The target is a conserved protein from Tepidicaulis.

Target sequence: MDRFAGSVDRLEALLNRRMAQGRKVGGGDAAGDLAGLRGDKARLEEELNVMKAEVRRLSTMNERASQDITSAVDGIRKILAAG

Starting binder sequence: IKKAIKELEKMLKKPEKQLEQLEKLLKKPKKSEDEEDDDDVDEVKDLIKKLKKLIKNNKRNIQILKKLIKILKIVEKDPSPETKEEALAALDAL

Predicted starting complex, target first:
């Protein structure tokens, strides 16, 4: 979970940089602006991919927890019915 | 039964920690300007939707675990047949 919080902070920082870079676009050289935007896009895409992987991992763990809980309920039901 | 309660309490720690982290992530709203690529915004929106779904499911799992612990503690203190029938009915309500 700590890696997840760090990834979110990094994504927020990249979003803030993109907003700041967006302000510069209107006054910059078109070729230089495009190269800068391409670099920022690649960085945001990487952070998005990291976040997607973390969400997928958490989803798998959540699904497993749901299965474990269902099994525990069933086991407890059997114990109570037997006694 | 005490061993089952301990196991369930152990199982509760991880989802509660995950819920706290998931809610912190959702609390930081995405305020982006219109100059961003629409595809990137849509992917972030999809992730937020998936996060909201995970939070909802995690909260449900936590509530079920808490109710299971409560039911088992009651049966532990009073293992009468009447209490066990009430516990079974409560389990069916989960």
């Amino acid at each position: 979970m700590d890696r997840f919080a760090g990834s979110v902070d990094r994504l927020e920082a990249l979003l803030n940089r993109r907003m700041a870079q967006g302000r510069k676009v209107g006054g910059g050289d078109a070729a230089g602006d495009l190269a800068g935007l391409r670099g920022d896009k690649a960085r945001l895409e990487e952070e998005l991919n990291v976040m997607k992987a973390e969400v997928r991992r958490l989803s798998t763990m959540n699904e497993r927890a749901s299965q474990d809980i269902t099994s525990a309920v069933d086991g407890i039901r059997k114990i109570l019915a037997a006694g | 039964i005490k061993k089952a309660i301990k196991e369930l309490e152990k199982m509760l720690k991880k989802p509660e920690k995950q819920l706290e982290q998931l809610e912190k992530l959702l609390k930081k709203p995405k305020k982006s300007e219109d100059e961003e690529d629409d595809d990137d915004v849509d992917e972030v929106k999809d992730l937020i939707k998936k996060l909201k779904k995970l939070i909802k499911n995690n909260k449900r799992n936590i509530q079920i675990l808490k109710k299971l612990i409560k039911i088992l503690k009651i049966v532990e203190k009073d293992p009468s047949p009447e209490t066990k029938e009430e516990a079974l009915a409560a389990l069916d309500a989960l």

All structures and outcomes here are computed predictions, and none has been tested in the laboratory.

## Variant 1

Q: What is the verdict on the binder substitutions Gln18→Asn/Leu47→Met?

A: Neutral, by prediction. In helix 1, the shorter Asn18 still rests against target Leu58. In helix 2, Met47 keeps leucine's contacts with target Leu48, Met51 and Val55 but lets go of Lys52. Both substitutions preserve the side chain's character, which may be why so little changes. The starting binder remains the best design so far.

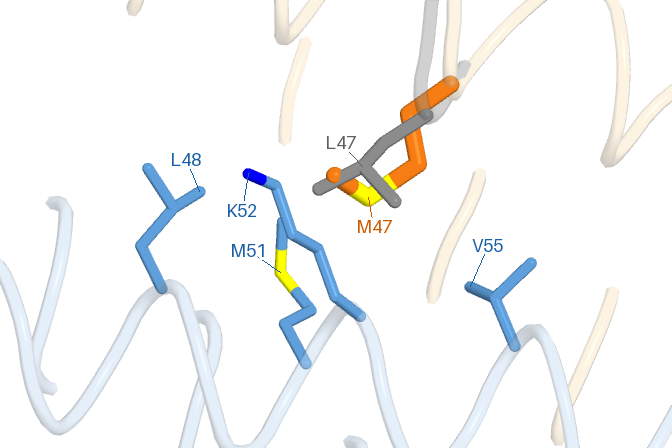
Leu47→Met beside target Leu48, Met51, Lys52 and Val55, with the old side chain gray, the new one orange and target residues blue. Throughout, dashed lines are the polar contacts of just the one model drawn; the description keeps to bonds found in a majority of the models.

## Variant 2

Q: How does Met11→Leu/Glu82→Ala alter the way the binder recognises the target?

A: Predicted recognition is essentially unchanged. Met11, in helix 1, lies against target Asp68, which the shorter leucine only grazes. Position 82, in helix 3, makes no lasting contact as either residue. Neither substitution is kept.

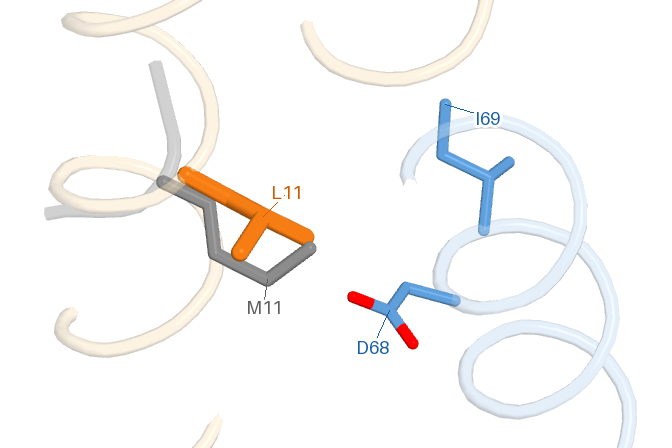
Met11→Leu near target Asp68 and Ile69.

## Variant 3

Q: Is Ser32→Leu/Asp40→Val/Asn61→His an upgrade?

A: Yes, a predicted upgrade. Ser32, in helix 1, had no steady partner, whereas leucine reaches target Leu11, Glu12 and Leu15. In the loop, Asp40 formed a salt bridge with target Arg18 but sat near the like-charged Glu45; valine trades both for nonpolar contact with Leu44. In helix 2, His61 keeps asparagine's hydrogen bond to target Ser66 and contact with Ile69, and also meets Asn62 and Ala65.

Covering more nonpolar surface plausibly helps, though the credit cannot be divided. All three substitutions carry forward.

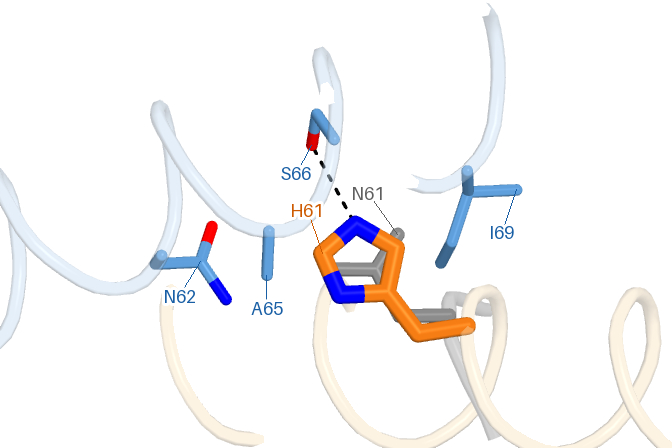
Asn61→His with target Asn62, Ala65, Ser66 and Ile69.

## Variant 4

Q: What is the verdict on Leu68→Thr/Leu91→Arg?

A: Detrimental, by prediction. Leu68, in helix 2, covered target Val73, and Leu91, in helix 3, lay against target Ile76 and Arg77. The variant cannot be placed reliably, so its contacts are unknown. Polar side chains probably suit this greasy patch poorly, and Arg91 could repel target Arg77. Both leucines stay.

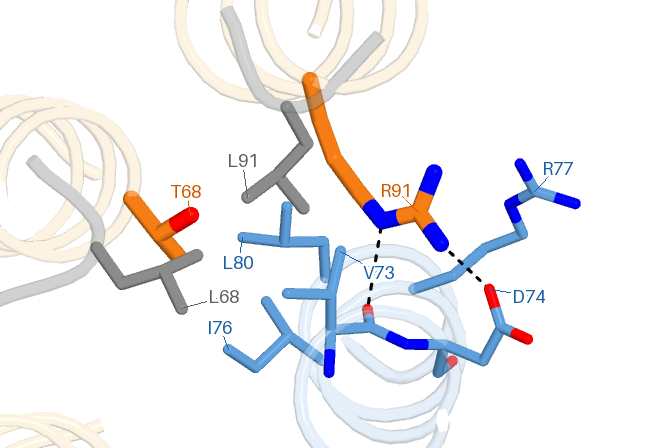
Leu68→Thr/Leu91→Arg with target Val73, Asp74, Ile76, Arg77 and Leu80.

## Variant 5

Q: How does Glu35→Phe/Lys84→Leu alter recognition of the target?

A: Recognition is predicted to improve. Glu35, in helix 1, touched only target Met19, while phenylalanine spreads across Leu15, Asn16 and Met19. In helix 3, Leu84 stays against target Gly83 but gives up lysine's hydrogen bond to its backbone. An aromatic ring likely suits the leucine and methionine surface better than a carboxylate does, although it is not tested alone. The pair joins the best design so far.

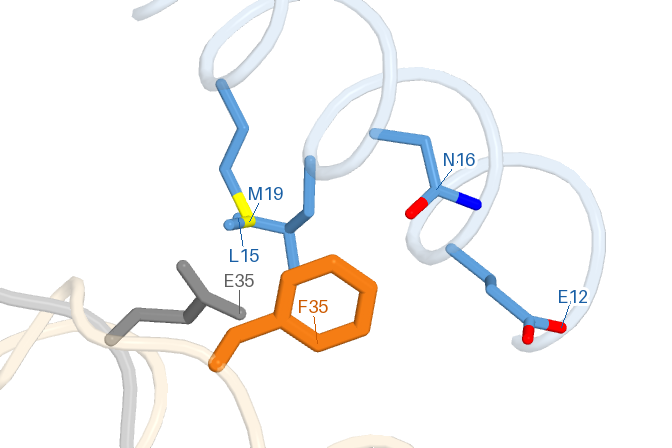
Glu35→Phe with target Glu12, Leu15, Asn16 and Met19.

## Variant 6

Q: Is Lys28→Tyr/Ile64→Thr an upgrade?

A: No, a predicted downgrade. Lys28, in helix 1, lay along target Ala5 and Val8 and formed a salt bridge with Asp9. Tyrosine keeps Val8 and hydrogen-bonds to Glu12, but the bridge is gone. In helix 2, Thr64 scarcely reaches target Ile69, which isoleucine covered. The lost charge pair, the lost nonpolar contact or both could be responsible. The variant is dropped.

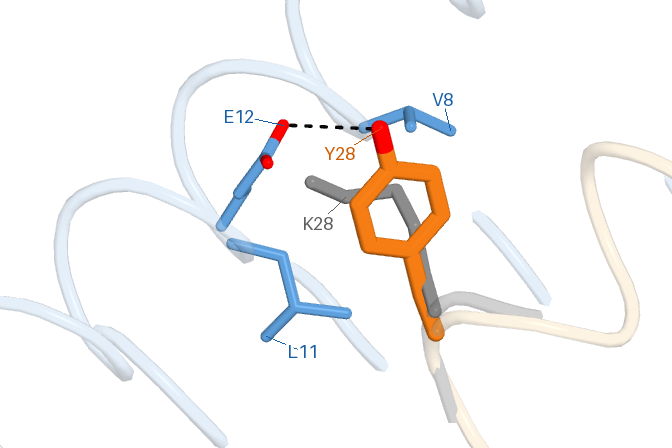
Lys28→Tyr with target Val8, Leu11 and Glu12, the old binder superimposed on the new pose.

## Variant 7

Q: What is the verdict on Leu22→Lys/Ile64→Val/Leu68→Gln?

A: Strongly detrimental, by prediction. Leu22, in helix 1, only brushed target Leu58. In helix 2, Ile64 met target Ile69, and Leu68 met Val73 and Ile76. No dependable pose emerges to show new contacts. A polar residue at 68 again accompanies a setback, suggesting a need for hydrophobic bulk there, though the other substitutions may contribute. None is kept.

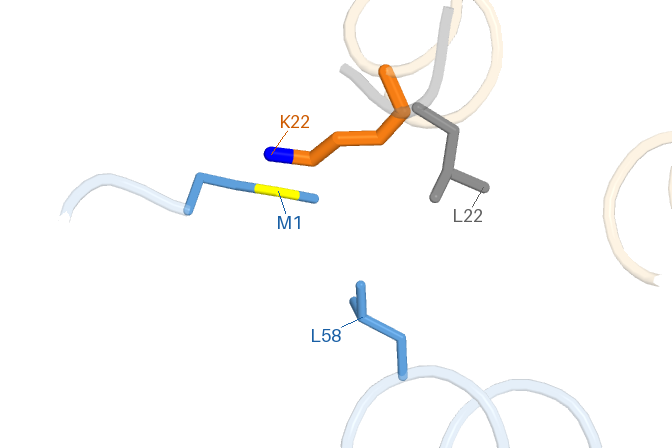
Leu22→Lys near target Met1 and Leu58, the variant superimposed on the earlier design's pose.

## Variant 8

Q: How does Lys31→Val/Leu88→Ile alter recognition of the target?

A: Recognition is predicted to worsen. Lys31, in helix 1, only skimmed target Glu12, and valine finds no regular partner. Leu88, in helix 3, spanned target Arg77, Leu80 and Ala81, but isoleucine retains only Leu80, and the pose shifts. Both new residues branch close to the backbone, which may cost reach and helix stability. The best design so far stands.

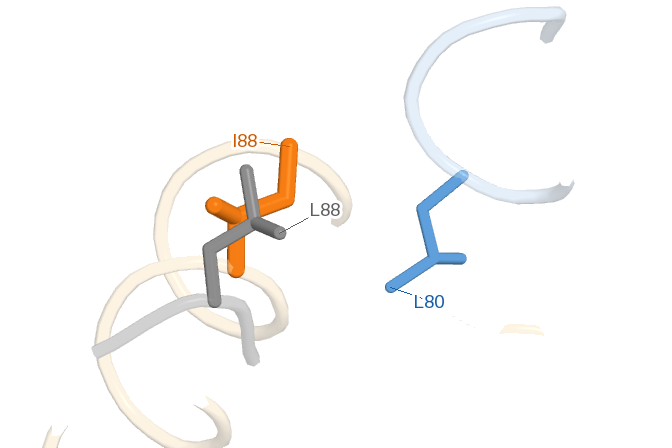
Leu88→Ile with target Leu80, the old binder superimposed on the new pose.

## Variant 9

Q: Is Leu25→Ser/Lys50→Ala an upgrade?

A: Yes, a predicted upgrade. Leu25, in helix 1, sat against target Met1 and Phe4, and Lys50, in helix 2, against target Val55. Their smaller replacements hardly touch those residues, so the contacts do not explain the gain. Both substitutions carry forward.

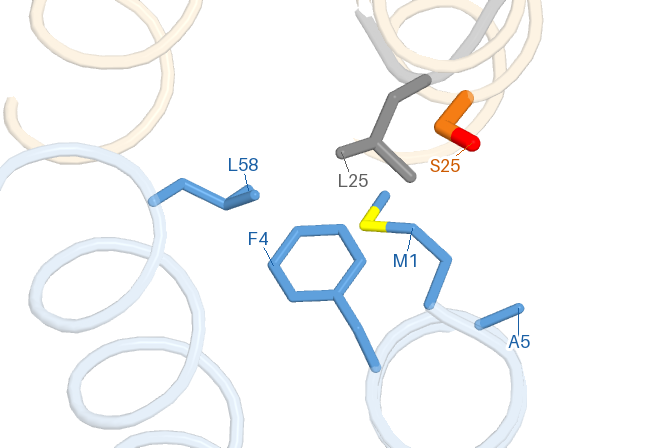
Leu25→Ser with target Met1, Phe4, Ala5 and Leu58.

## Variant 10

Q: What is the verdict on Asp38→Phe/Leu51→Ala/Leu65→Phe?

A: It is predicted to be highly detrimental. In the loop, position 38 exchanges a salt bridge with target Arg18 for contact with Leu15. In helix 2, Ala51 keeps target Phe4 but loses Val55, while Phe65 adds target Asp68 to Ile69. Binder Lys28 also loses its bridge to target Asp9. Shrinking one helix 2 leucine while enlarging another may upset the fit, but no single cause is isolated. The variant is discarded.

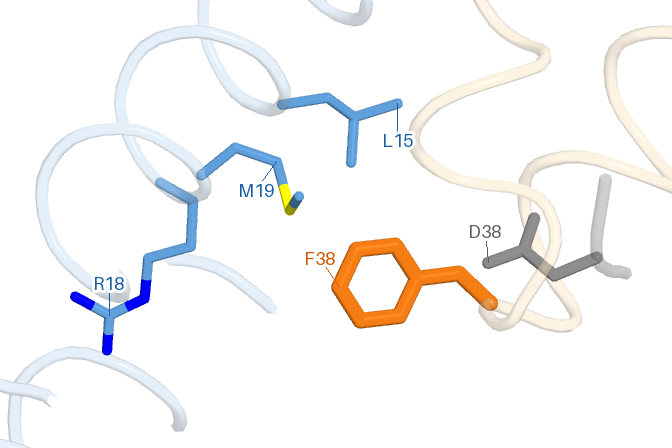
Asp38→Phe with target Leu15, Arg18 and Met19.

## Variant 11

Q: How does Pro29→Val/Glu43→Asp alter recognition of the target?

A: Predicted recognition improves. In helix 1, Val29 keeps proline's contact with target Phe4 but not Val8. In helix 2, Asp43 preserves the contact with target Leu48 and the salt bridge to Lys52, and now also nestles against that lysine. Binder Gln21 and Ser25 settle onto target Met1 and Phe4, respectively. Removing proline may steady helix 1, though these modest contact changes leave the cause open. Both substitutions are adopted.

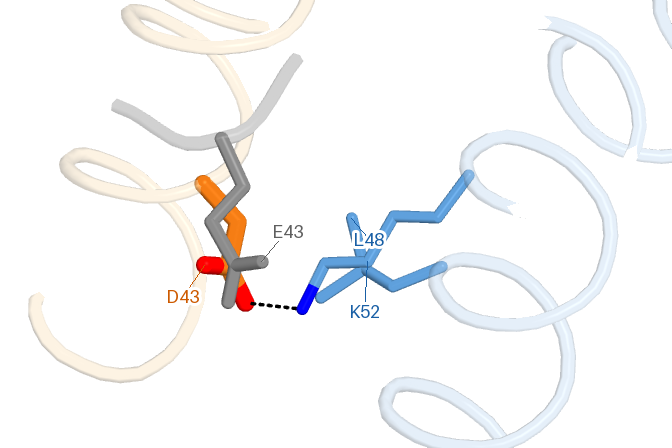
Glu43→Asp with target Leu48 and Lys52.

## Variant 12

Q: Is Leu32→Arg/Phe35→Ile an upgrade?

A: No, a large predicted downgrade. In helix 1, Leu32 covered target Val8, Leu11 and Glu12; arginine moves to Leu15 and hydrogen-bonds to Asn16. Phe35 stretched over target Glu12, Leu15, Asn16 and Met19, of which isoleucine holds only Leu15. The new hydrogen bond apparently cannot repay the lost nonpolar coverage. Leu32 and Phe35 stay.

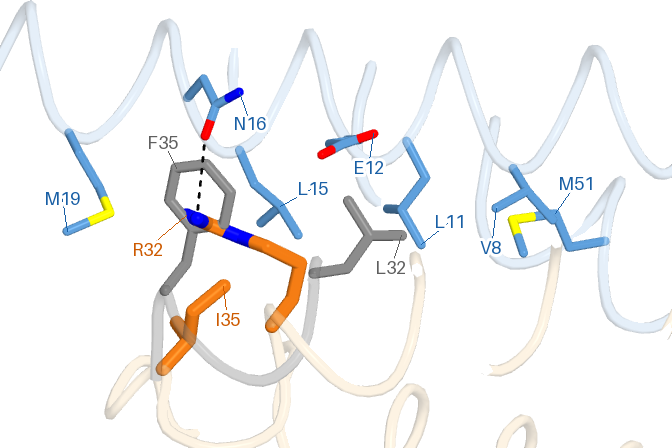
Leu32→Arg/Phe35→Ile with target Val8, Leu11, Glu12, Leu15, Asn16 and Met19.

## Variant 13

Q: What is the verdict on Leu54→Ser/Leu91→Tyr?

A: Strongly detrimental, by prediction. Leu54, in helix 2, lay across target Leu58, Ser59 and Asn62, whereas serine offers only a hydrogen bond to Asn62. In helix 3, Tyr91 keeps target Ile76 and Arg77 and adds Leu80, yet binder Ile64 parts from target Ile69. Uncovering target Leu58 is a plausible cost, though the bulky tyrosine may also disturb the fit. Neither substitution is kept.

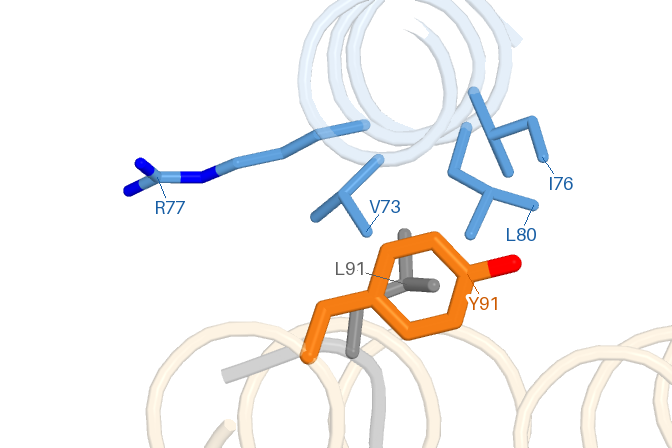
Leu91→Tyr with target Val73, Ile76, Arg77 and Leu80.

## Variant 14

Q: How does Leu32→Phe/Leu91→Gly alter recognition of the target?

A: Predicted recognition worsens sharply. Phe32 touches target Glu12 and Leu15 but, like arginine, abandons Val8 and Leu11, hinting that leucine's shape matters as well as its hydrophobicity. Gly91 loses target Ile76 and is left with faint contacts to Val73 and Arg77; glycine may also loosen helix 3. The variant is set aside.

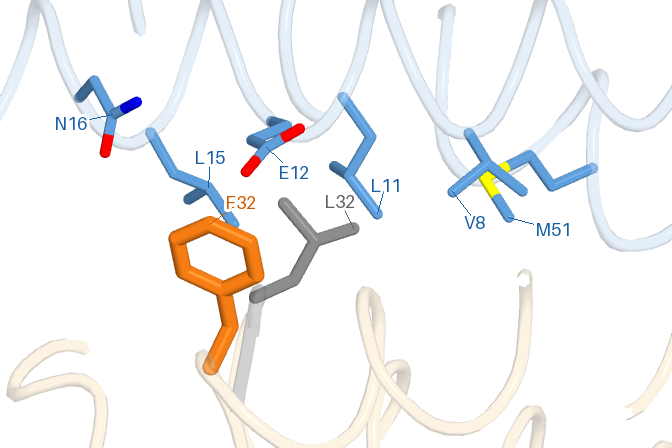
Leu32→Phe with target Val8, Leu11, Glu12, Leu15 and Asn16.

## Variant 15

Q: Is Met11→Glu/Leu68→Lys an upgrade?

A: No, a steep predicted downgrade. Met11 rested on target Asp68 and Ile69, but glutamate makes no stable contact, perhaps repelled by the aspartate. Binder Lys68 leaves target Val73 and hydrogen-bonds to the backbone of Ile69. Binder His61 also loses its hydrogen bond to target Ser66. Both sites seem to prefer nonpolar side chains, consistent with the earlier variants there. The best design so far is unchanged.

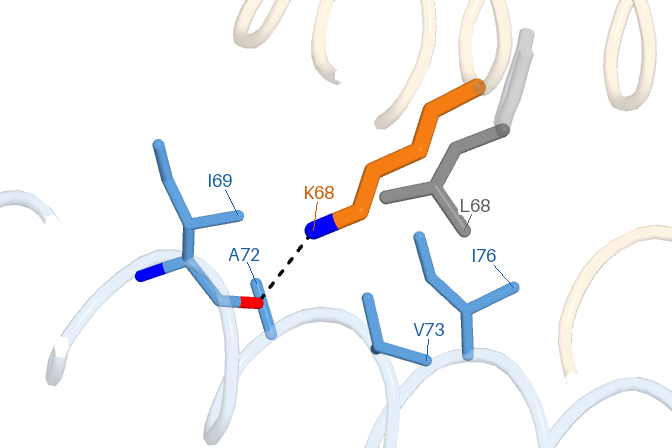
Leu68→Lys with target Ile69, Ala72, Val73 and Ile76.

## Variant 16

Q: What is the verdict on Leu54→Val/Asn58→Leu?

A: Detrimental, by prediction. In helix 2, Val54 still touches target Leu58 but loses Ser59 and meets Asn62 only through a backbone hydrogen bond. Binder position 58 merely grazes target Asn62 before and after, and binder Asn57 loses its hydrogen bond to that residue. Valine, like serine, may be too short to replace Leu54. The pair is not kept.

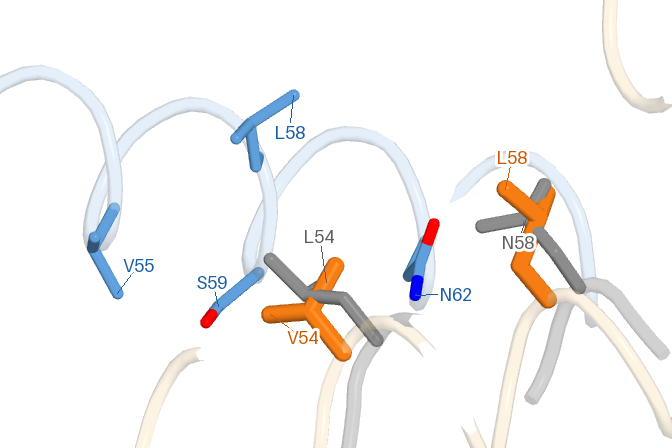
Leu54→Val/Asn58→Leu with target Val55, Leu58, Ser59 and Asn62.

## The final design

The best design overall is variant 11, which also carries the substitutions of variants 3, 5 and 9. It is predicted to be far better than the starting binder, with a confidently modelled interface.

Final binder sequence: IKKAIKELEKMLKKPEKQLEQLEKSLKKVKKLEDFEDDDVVDDVKDLIKALKKLIKNNKRHIQILKKLIKILKIVEKDPSPETLEEALAALDAL

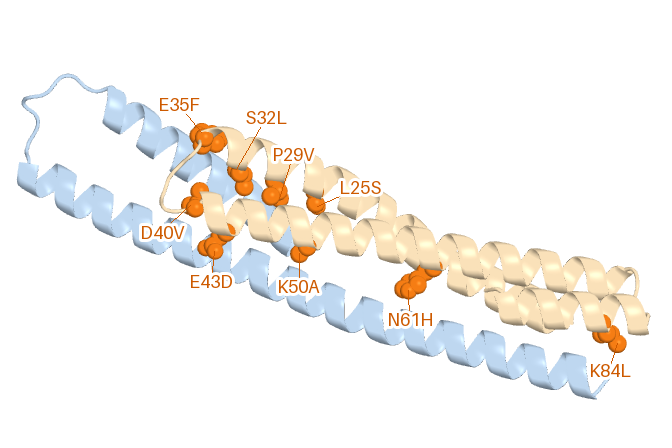
The final complex, with the target pale blue, the binder pale orange and side chains that differ from the start as orange spheres.

## What the target wants

The predictions favor broad hydrophobic coverage of the target's helices. At one end, binder Leu32, Phe35 and Val40 cover target Val8, Leu11, Leu15, Met19 and Leu44. In the middle, binder Leu47 and Leu54 meet target Met51, Val55 and Leu58, with methionine tolerated at 47. At the other end, binder Met11, Ile64, Leu65 and Leu68 cover target Ile69 and Val73, while binder Leu88 and Leu91 meet target Ile76, Arg77 and Leu80.

Polar partners accompany this surface. Binder Lys28 pairs with target Asp9, the binder's loop aspartates with Arg18, binder Asp43 with Lys52 and binder Asp92 with Arg77. Binder Asn57 and His61 hydrogen-bond to target Asn62 and Ser66, respectively. Small residues are acceptable at binder positions 25 and 50.

The predictions argue against polar or charged residues at binder position 68, shorter side chains at 54 and 64, and replacing leucine at 32, 88 or 91, even with something larger or similarly greasy. Because the substitutions come in groups, each of these preferences is an inference, firmest where different replacements at one position point the same way.